# Substitutions in a nanobody designed against an antibiotic biosynthesis monooxygenase

Target, an antibiotic biosynthesis monooxygenase from Bacteroidota: MLVIAHHNISDPVAFWSRAKEVTENLPGNLKVQSVFPSKDGKTGTCIWEADSAQDVQQFLDKNAGEFAKNFCYEVNMEQAMGLPKMQLADTLHG

Starting nanobody (VHH): QVQLVESGGGLVQVGGSLRLSCVVSGSIGSMDIMGWYRQAPGKRREMVADIFWFGLGYYAGSVKGRFTISRDNAKKTSYLQMNNVKPEDTGVYYCRLSSRGDYWGQGTQVTVSS

Computed backbone of the complex, before any changes:
Amino acid sequence: MLVIAHHNISDPVAFWSRAKEVTENLPGNLKVQSVFPSKDGKTGTCIWEADSAQDVQQFLDKNAGEFAKNFCYEVNMEQAMGLPKMQLADTLHG
Amino acid sequence: QVQLVESGGGLVQVGGSLRLSCVVSGSIGSMDIMGWYRQAPGKRREMVADIFWFGLGYYAGSVKGRFTISRDNAKKTSYLQMNNVKPEDTGVYYCRLSSRGDYWGQGTQVTVSS
């Protein structure tokens, strides 16, 4: 399923450095689809593939919670508009 | 097998400008952080600027407003534009790539003369 993660980031340098480190070794049940940092780095929105929003929430709070407040929710895919095509997720950078 | 090669160092007068370049050979991760650090004689190496893959730059307080970091992801290159240089900017400038590990260039000397 798709999970949205929204980040209110208190320390952008620490948060984005930590986010890079943890995304290099994600658990097999978690995949990052999209990363949308704000221009000042103080807000970020990410799209995850996961079994539940709670799995994403717990992972983010454990690994990056000291630098951000993380808010995760499951996407209502039937009511969503503008969902990315899932088969295109791996073609972003070749 | 990642290698970083700095260029553009040299002698510059106080108040002048200099542009440093760093070219990365080998693979760069999509979320890698590039940066510039410097070391003055008898001092520890210090951060000058870091730049995230999405273009956000962060600066040491001593260079904020005078230096600008940028990157060209297609060329695997970072740039440090040094404006209004001061004597305390003298030192060896090192390019950094933060990937699965930390990679450093060999350094380029910047000397600010009055």
């Amino acid at each position: 399923m798709l999970v949205i993660a929204h980040h209110n980031i208190s320390d952008p340098v620490a948060f984005w450095s930590r986010a890079k480190e943890v995304t290099e070794n994600l658990p097999g049940n978690l995949k990052v689809q999209s990363v949308f940092p704000s221009k000042d780095g103080k807000t970020g929105t990410c799209i995850w593939e996961a079994d539940s929003a709670q799995d994403v929430q717990q992972f983010l709070d454990k690994n990056a919670g000291e630098f951000a407040k993380n808010f995760c929710y499951e996407v209502n895919m039937e009511q969503a508009m503008g969902l990315p095509k899932m088969q295109l997720a791996d073609t972003l950078h070749g | 097998q990642v290698q970083l090669v700095e260029s553009g160092g040299g002698l510059v007068q106080v108040g002048g400008s200099l542009r440093l370049s760093c070219v990365v050979s080998g693979s760069i991760g999509s979320m890698d952080i590039m940066g510039w650090y410097r070391q003055a004689p008898g001092k520890r190496r210090e951060m000058v600027a870091d730049i995230f893959w999405f273009g956000l730059g962060y600066y040491a307080g001593s260079v904020k407003g005078r230096f600008t970091i940028s990157r060209d992801n297609a060329k695997k290159t970072s740039y440090l534009q040094m404006n209004n240089v001061k004597p305390e900017d003298t030192g060896v400038y090192y390019c950094r790539l933060s990937s699965r590990g930390d990679y450093w260039g060999q350094g380029t000397q910047v000397t600010v003369s009055s």

The target site comprised helical residues Pro12, Val13, Trp16, Ser17, Ala19, Lys20, Thr23 and Glu24, strand residues Val35 and Pro37, and the loop from Ser38 to Gly41. All structures and binding outcomes were computed, and none was measured. Numbering is sequential along each chain, without an antibody scheme.

In the starting binder's CDR1, Met31 lay against target Lys20, Ile33 met Ser17 and Lys20, and Asp32 sat near the like-charged Glu24. In CDR2, Phe52, Trp53 and Phe54 gathered around Trp16, while Leu56 touched Asp40 and Tyr58 touched Val13. In CDR3, the Ser99 backbone hydrogen-bonded to Lys20, and Arg100 to the Glu24 backbone.

Each mutant was made from and compared with the current lead, initially the starting design. All substitutions were in the binder.

## 1. L56I/Y58N

For L56I/Y58N, predicted binding moved downward. In CDR2, Leu56 had rested against target Asp40 and Tyr58 against Val13, but the mutant could not be placed reliably. Asparagine offers valine much less nonpolar surface than tyrosine, a plausible cost that could not be separated from the altered branching at 56.

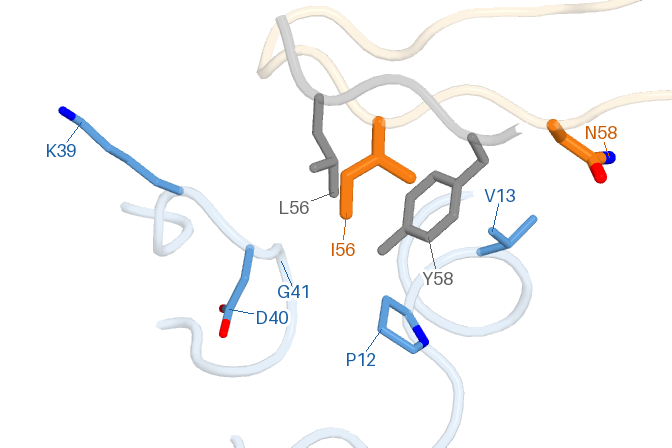
L56I/Y58N near target Val13 and Asp40, with old side chains in gray, new ones in orange and target residues in blue. Only one of the repeated predictions is pictured each time, with dashes for its possible hydrogen bonds; the text follows the consensus of the predictions, so the two can differ.

## 2. M31L/F52W

With M31L/F52W included, the binder was predicted to underperform the current lead. Met31 had contacted target Lys20, and Phe52 had covered Val13 and Trp16. No dependable pose emerged, so either the less flexible leucine or the bulkier tryptophan may have fitted poorly.

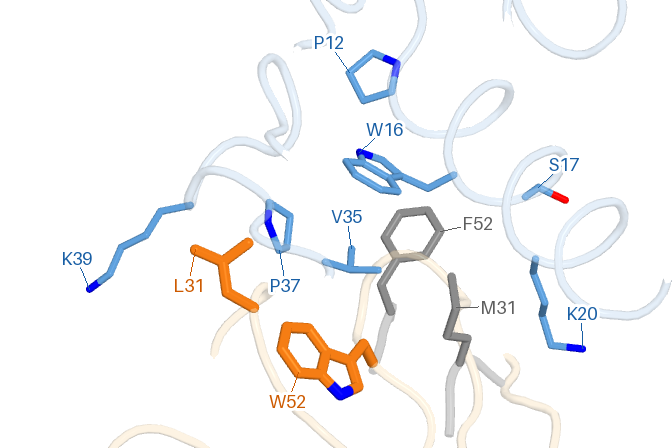
M31L/F52W beside target Trp16, Ser17 and Lys20.

## 3. I33V/F52Y

Put simply, I33V/F52Y made the modelled binder hold the target less tightly. Valine shortened the side chain that had met target Ser17 and Lys20, while tyrosine added a hydroxyl to the ring facing Val13 and Trp16. The pose was uncertain, and neither change could be singled out.

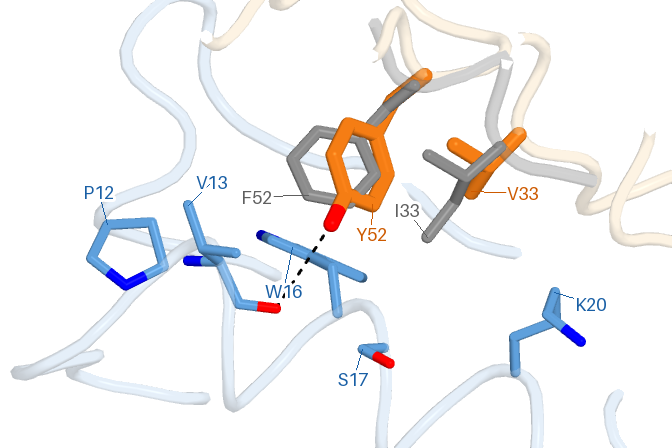
I33V/F52Y near target Val13, Trp16, Ser17 and Lys20.

## 4. M31T

Relative to the current lead, M31T weakened the predicted association. No reliable pose was obtained. Methionine's long, flexible chain may follow the hydrocarbon stem of target Lys20 better than a short, branched threonine can.

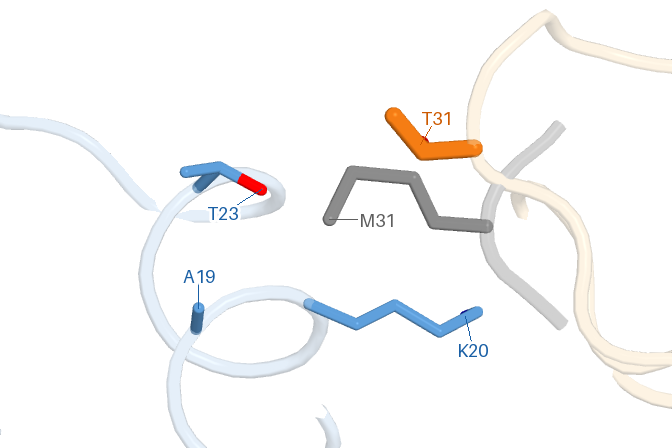
M31T beside target Ala19, Lys20 and Thr23.

## 5. Y58W

When the binder was modified by Y58W, its predicted affinity rose. Tryptophan kept tyrosine's contact with target Val13, and its broader ring probably covered that nonpolar side chain better. Binder Asp32 also no longer sat close to Glu24, which may have eased repulsion. This mutant became the current lead.

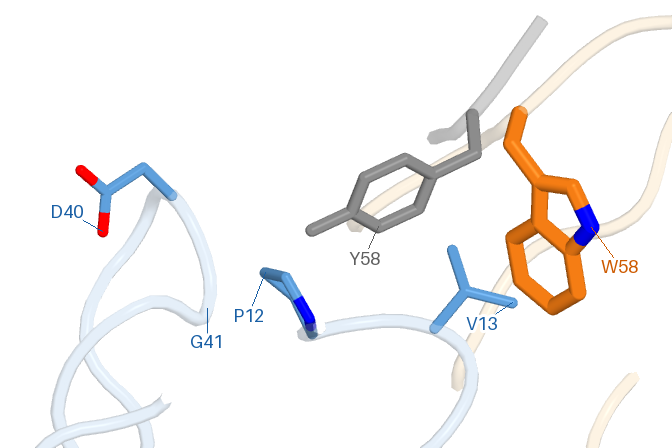
Y58W near target Pro12 and Val13.

## 6. F54I/W58F

For F54I/W58F, predicted binding moved sharply downward. Phe54 had lain against target Trp16, Pro37 and Gly41, and Trp58 against Val13. Both replacements were smaller and may have left these surfaces poorly covered, although no trustworthy pose was available to show which mattered.

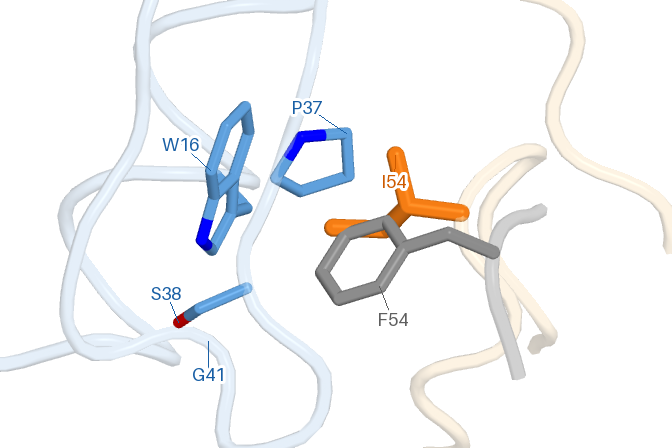
F54I beside target Trp16, Pro37 and Gly41.

## 7. F52V

With F52V present, the binder was expected to fall far short of the current lead. Phe52 had spanned target Val13, Trp16 and Ser17, whereas the mutant had no convincing placement. Valine is also hydrophobic, but probably lacked the reach and flat face to fill this space.

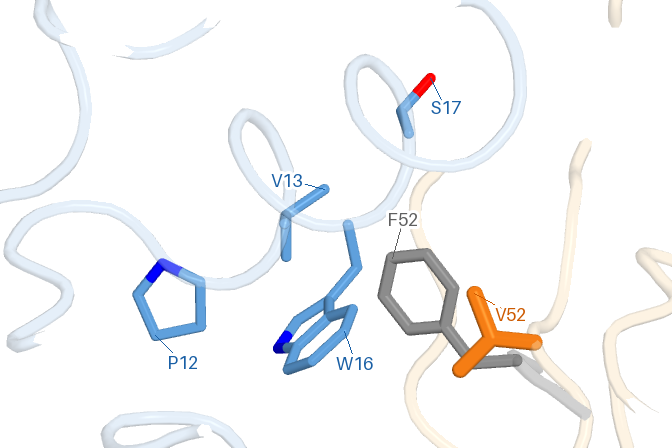
F52V facing target Val13, Trp16 and Ser17.

## 8. D32N

In short, D32N made the modelled binder grip the target more tightly. Asp32 had no steady contact in the current lead, and Asn32 only grazed target Lys20. The binder's Arg100 gained a backbone hydrogen bond to Glu24, while Ser99 lost its own to Lys20. Removing a negative charge in the region of Glu24 may have helped, though the local contacts explained little. D32N was carried forward.

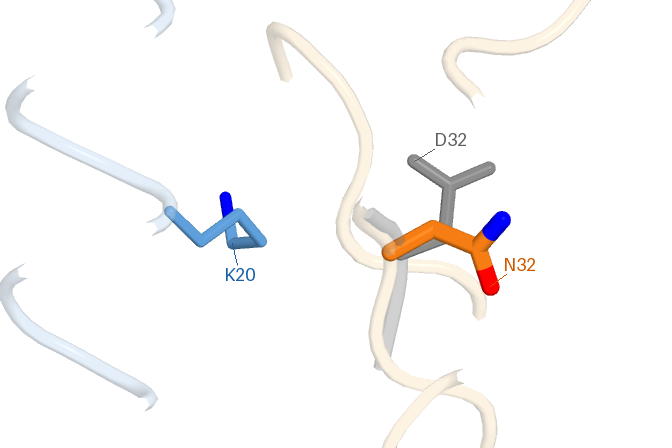
D32N near target Lys20.

## 9. F52M

Compared with the current lead, F52M weakened the computed association. Methionine retained the contacts with target Val13, Trp16 and Ser17. Elsewhere, binder Trp53 gained contact with Lys20 and Leu56 left Asp40. A flexible chain could thus reach the same partners, but apparently fitted them less well than a rigid phenyl ring.

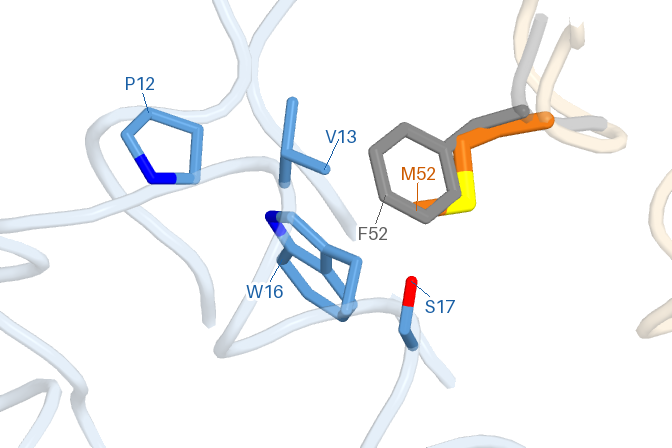
F52M against target Val13, Trp16 and Ser17.

## 10. S99Y/R100M

With CDR3 modified by S99Y/R100M, predicted affinity rose. Tyr99, like serine, only brushed target Lys20 and Glu24. Met100 kept the backbone hydrogen bond and packing against Glu24, but lost arginine's additional bond to that residue's backbone. A positive charge at 100 therefore seemed dispensable, although the contacts neither explained the gain nor assigned it to one substitution. Both were carried forward.

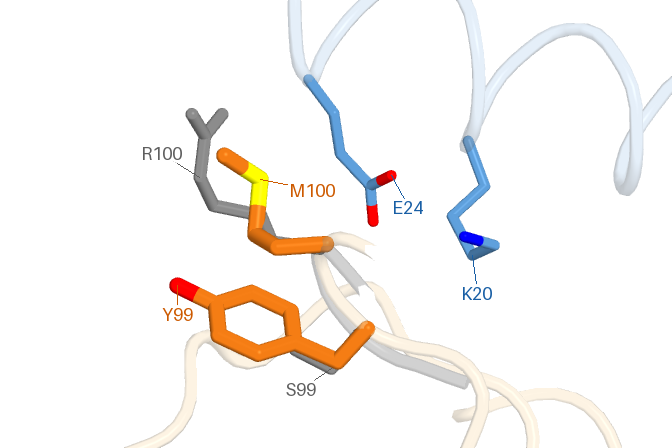
S99Y/R100M beside target Lys20 and Glu24.

## 11. L56K/W58I

For L56K/W58I, predicted binding moved steeply downward. The pose shifted, and Lys56 lay against target Val13 instead of pairing with Asp40, leucine's former neighbour. Ile58 scarcely reached Val13. Binder Met31 and Trp53 replaced Phe54 at Pro37, Trp53 hydrogen-bonded to the Ser38 backbone, and Met100 lost its hold on Glu24. The new contacts evidently did not compensate, and either substitution could have prompted the shift.

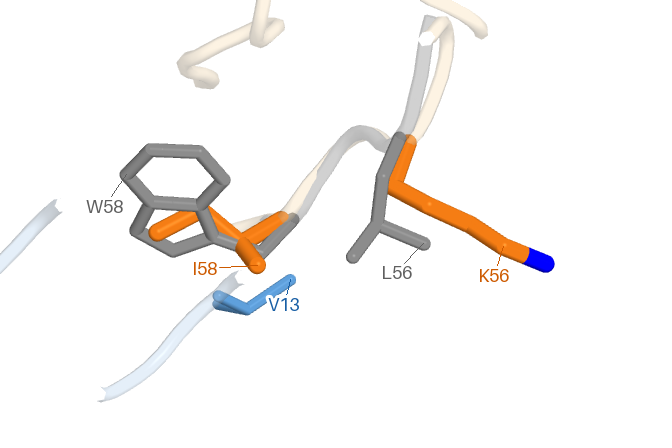
L56K/W58I near target Val13, with the old binder laid onto the new pose.

## 12. S98D

Carrying S98D, the binder was predicted to perform far below the current lead. In CDR3, Ser98 had hydrogen-bonded to target Lys20, and aspartate converted this into a salt bridge. That apparently favourable exchange did not explain the result. The cost of stripping water from a carboxylate, or repulsion from Glu24, may have outweighed it.

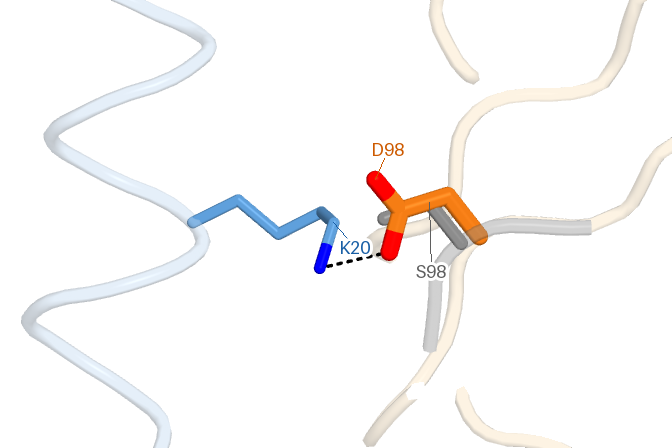
S98D beside target Lys20.

## 13. S98A/M100L

Put simply, S98A/M100L loosened the binder's predicted hold. Lacking a hydroxyl, Ala98 lost the hydrogen bond to target Lys20 and made only faint contact. Leu100 preserved methionine's backbone bond and packing at Glu24. The missing hydroxyl was the likelier cause, though it was not tested alone.

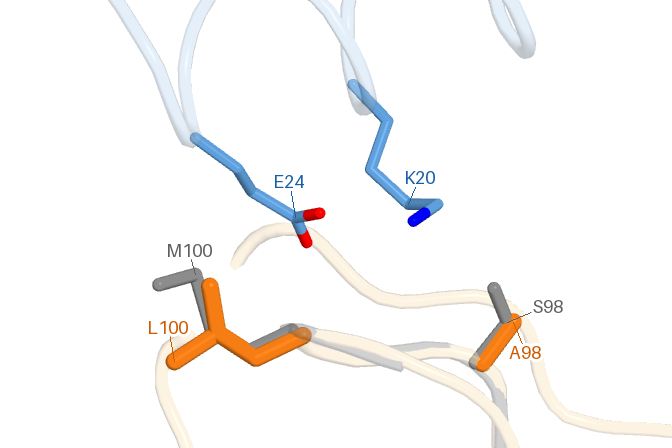
S98A/M100L near target Lys20 and Glu24.

## 14. F54Y

Relative to the current lead, F54Y greatly weakened the predicted association. Adding only a hydroxyl left the model without a credible pose. The space bounded by target Trp16, Pro37 and Gly41 may have offered that group neither room nor a hydrogen-bonding partner.

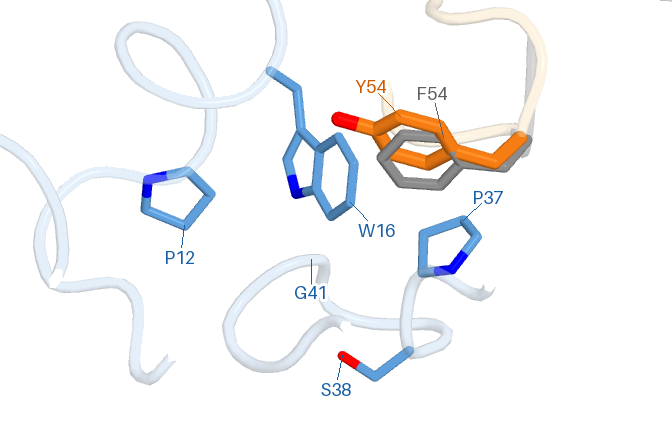
F54Y near target Trp16, Pro37 and Gly41, with the mutant laid onto the earlier design's pose.

## 15. I33E

When CDR1 was modified by I33E, predicted affinity fell sharply. Glutamate kept isoleucine's packing against target Lys20 and added a hydrogen bond to Ser17, but formed no salt bridge. Partly burying an unpaired charge probably cost more than the new bond returned.

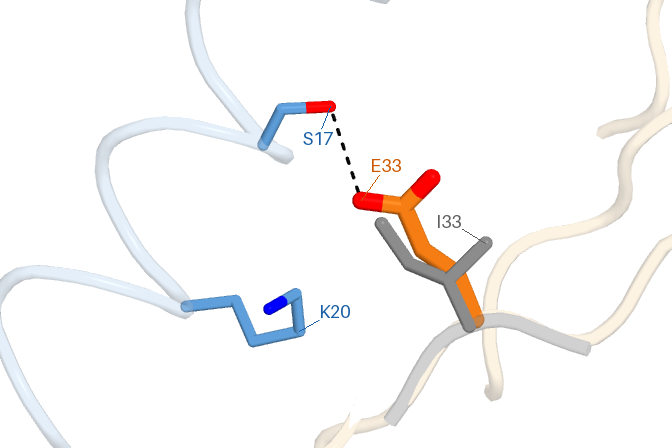
I33E beside target Ser17 and Lys20.

## 16. S98G/M100R

For S98G/M100R, predicted binding moved far downward. Ser98 had bonded to target Lys20 and Met100 to Glu24, but the mutant could not be positioned with confidence. Arginine had been accommodated at 100 in earlier leads, so suspicion fell on glycine, which removes the hydroxyl and can loosen a loop. The pairing left this unproven.

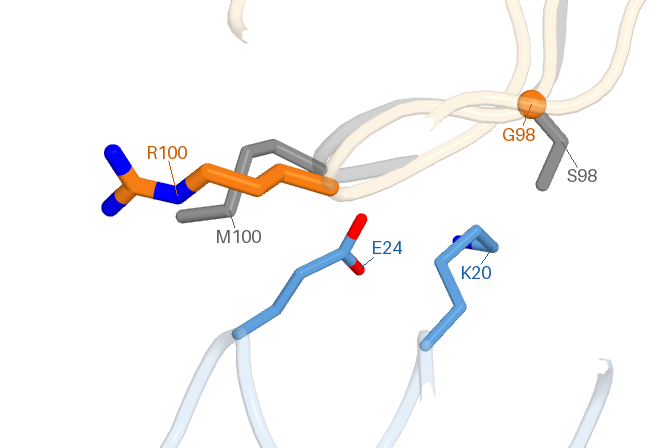
S98G/M100R near target Lys20 and Glu24, with the mutant laid onto the earlier design's pose.

## Final design and target preferences

The best design was mutant 10, carrying D32N/Y58W/S99Y/R100M. It was predicted to bind far better than the starting nanobody, with a moderately confident interface.

Final sequence: QVQLVESGGGLVQVGGSLRLSCVVSGSIGSMNIMGWYRQAPGKRREMVADIFWFGLGWYAGSVKGRFTISRDNAKKTSYLQMNNVKPEDTGVYYCRLSYMGDYWGQGTQVTVSS

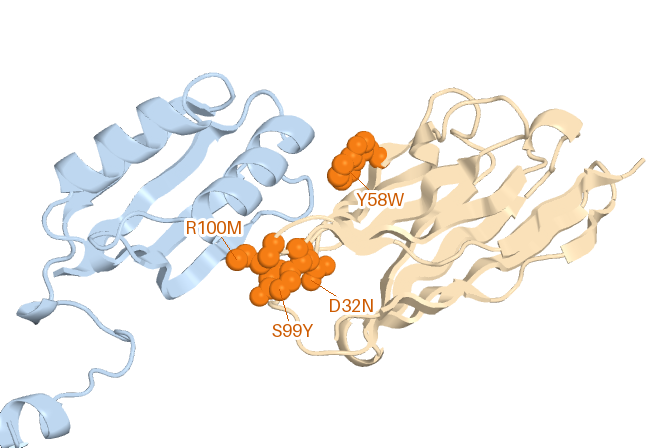
The final complex, with the target in pale blue, the binder in pale orange and side chains differing from the start as orange spheres.

The predictions favoured an aromatic CDR2 over the target's Val13, Trp16 and Pro37, with phenylalanine at binder positions 52 and 54 and tryptophan at 58. Trp53 and Leu56 completed this surface, although the former was never varied and the latter never alone. Around target Lys20, they favoured nonpolar Met31 and Ile33, a small neutral hydrogen-bonding serine at 98, and asparagine over aspartate at 32. Position 100 engaged Glu24 through its backbone and packing, with methionine favoured in combination with Tyr99. The changes to avoid, on these predictions, were replacing Phe52 with an aliphatic side chain, adding a hydroxyl at 54, shortening Met31 to threonine, and placing acids at 33 or 98, even where they gained a hydrogen bond or salt bridge.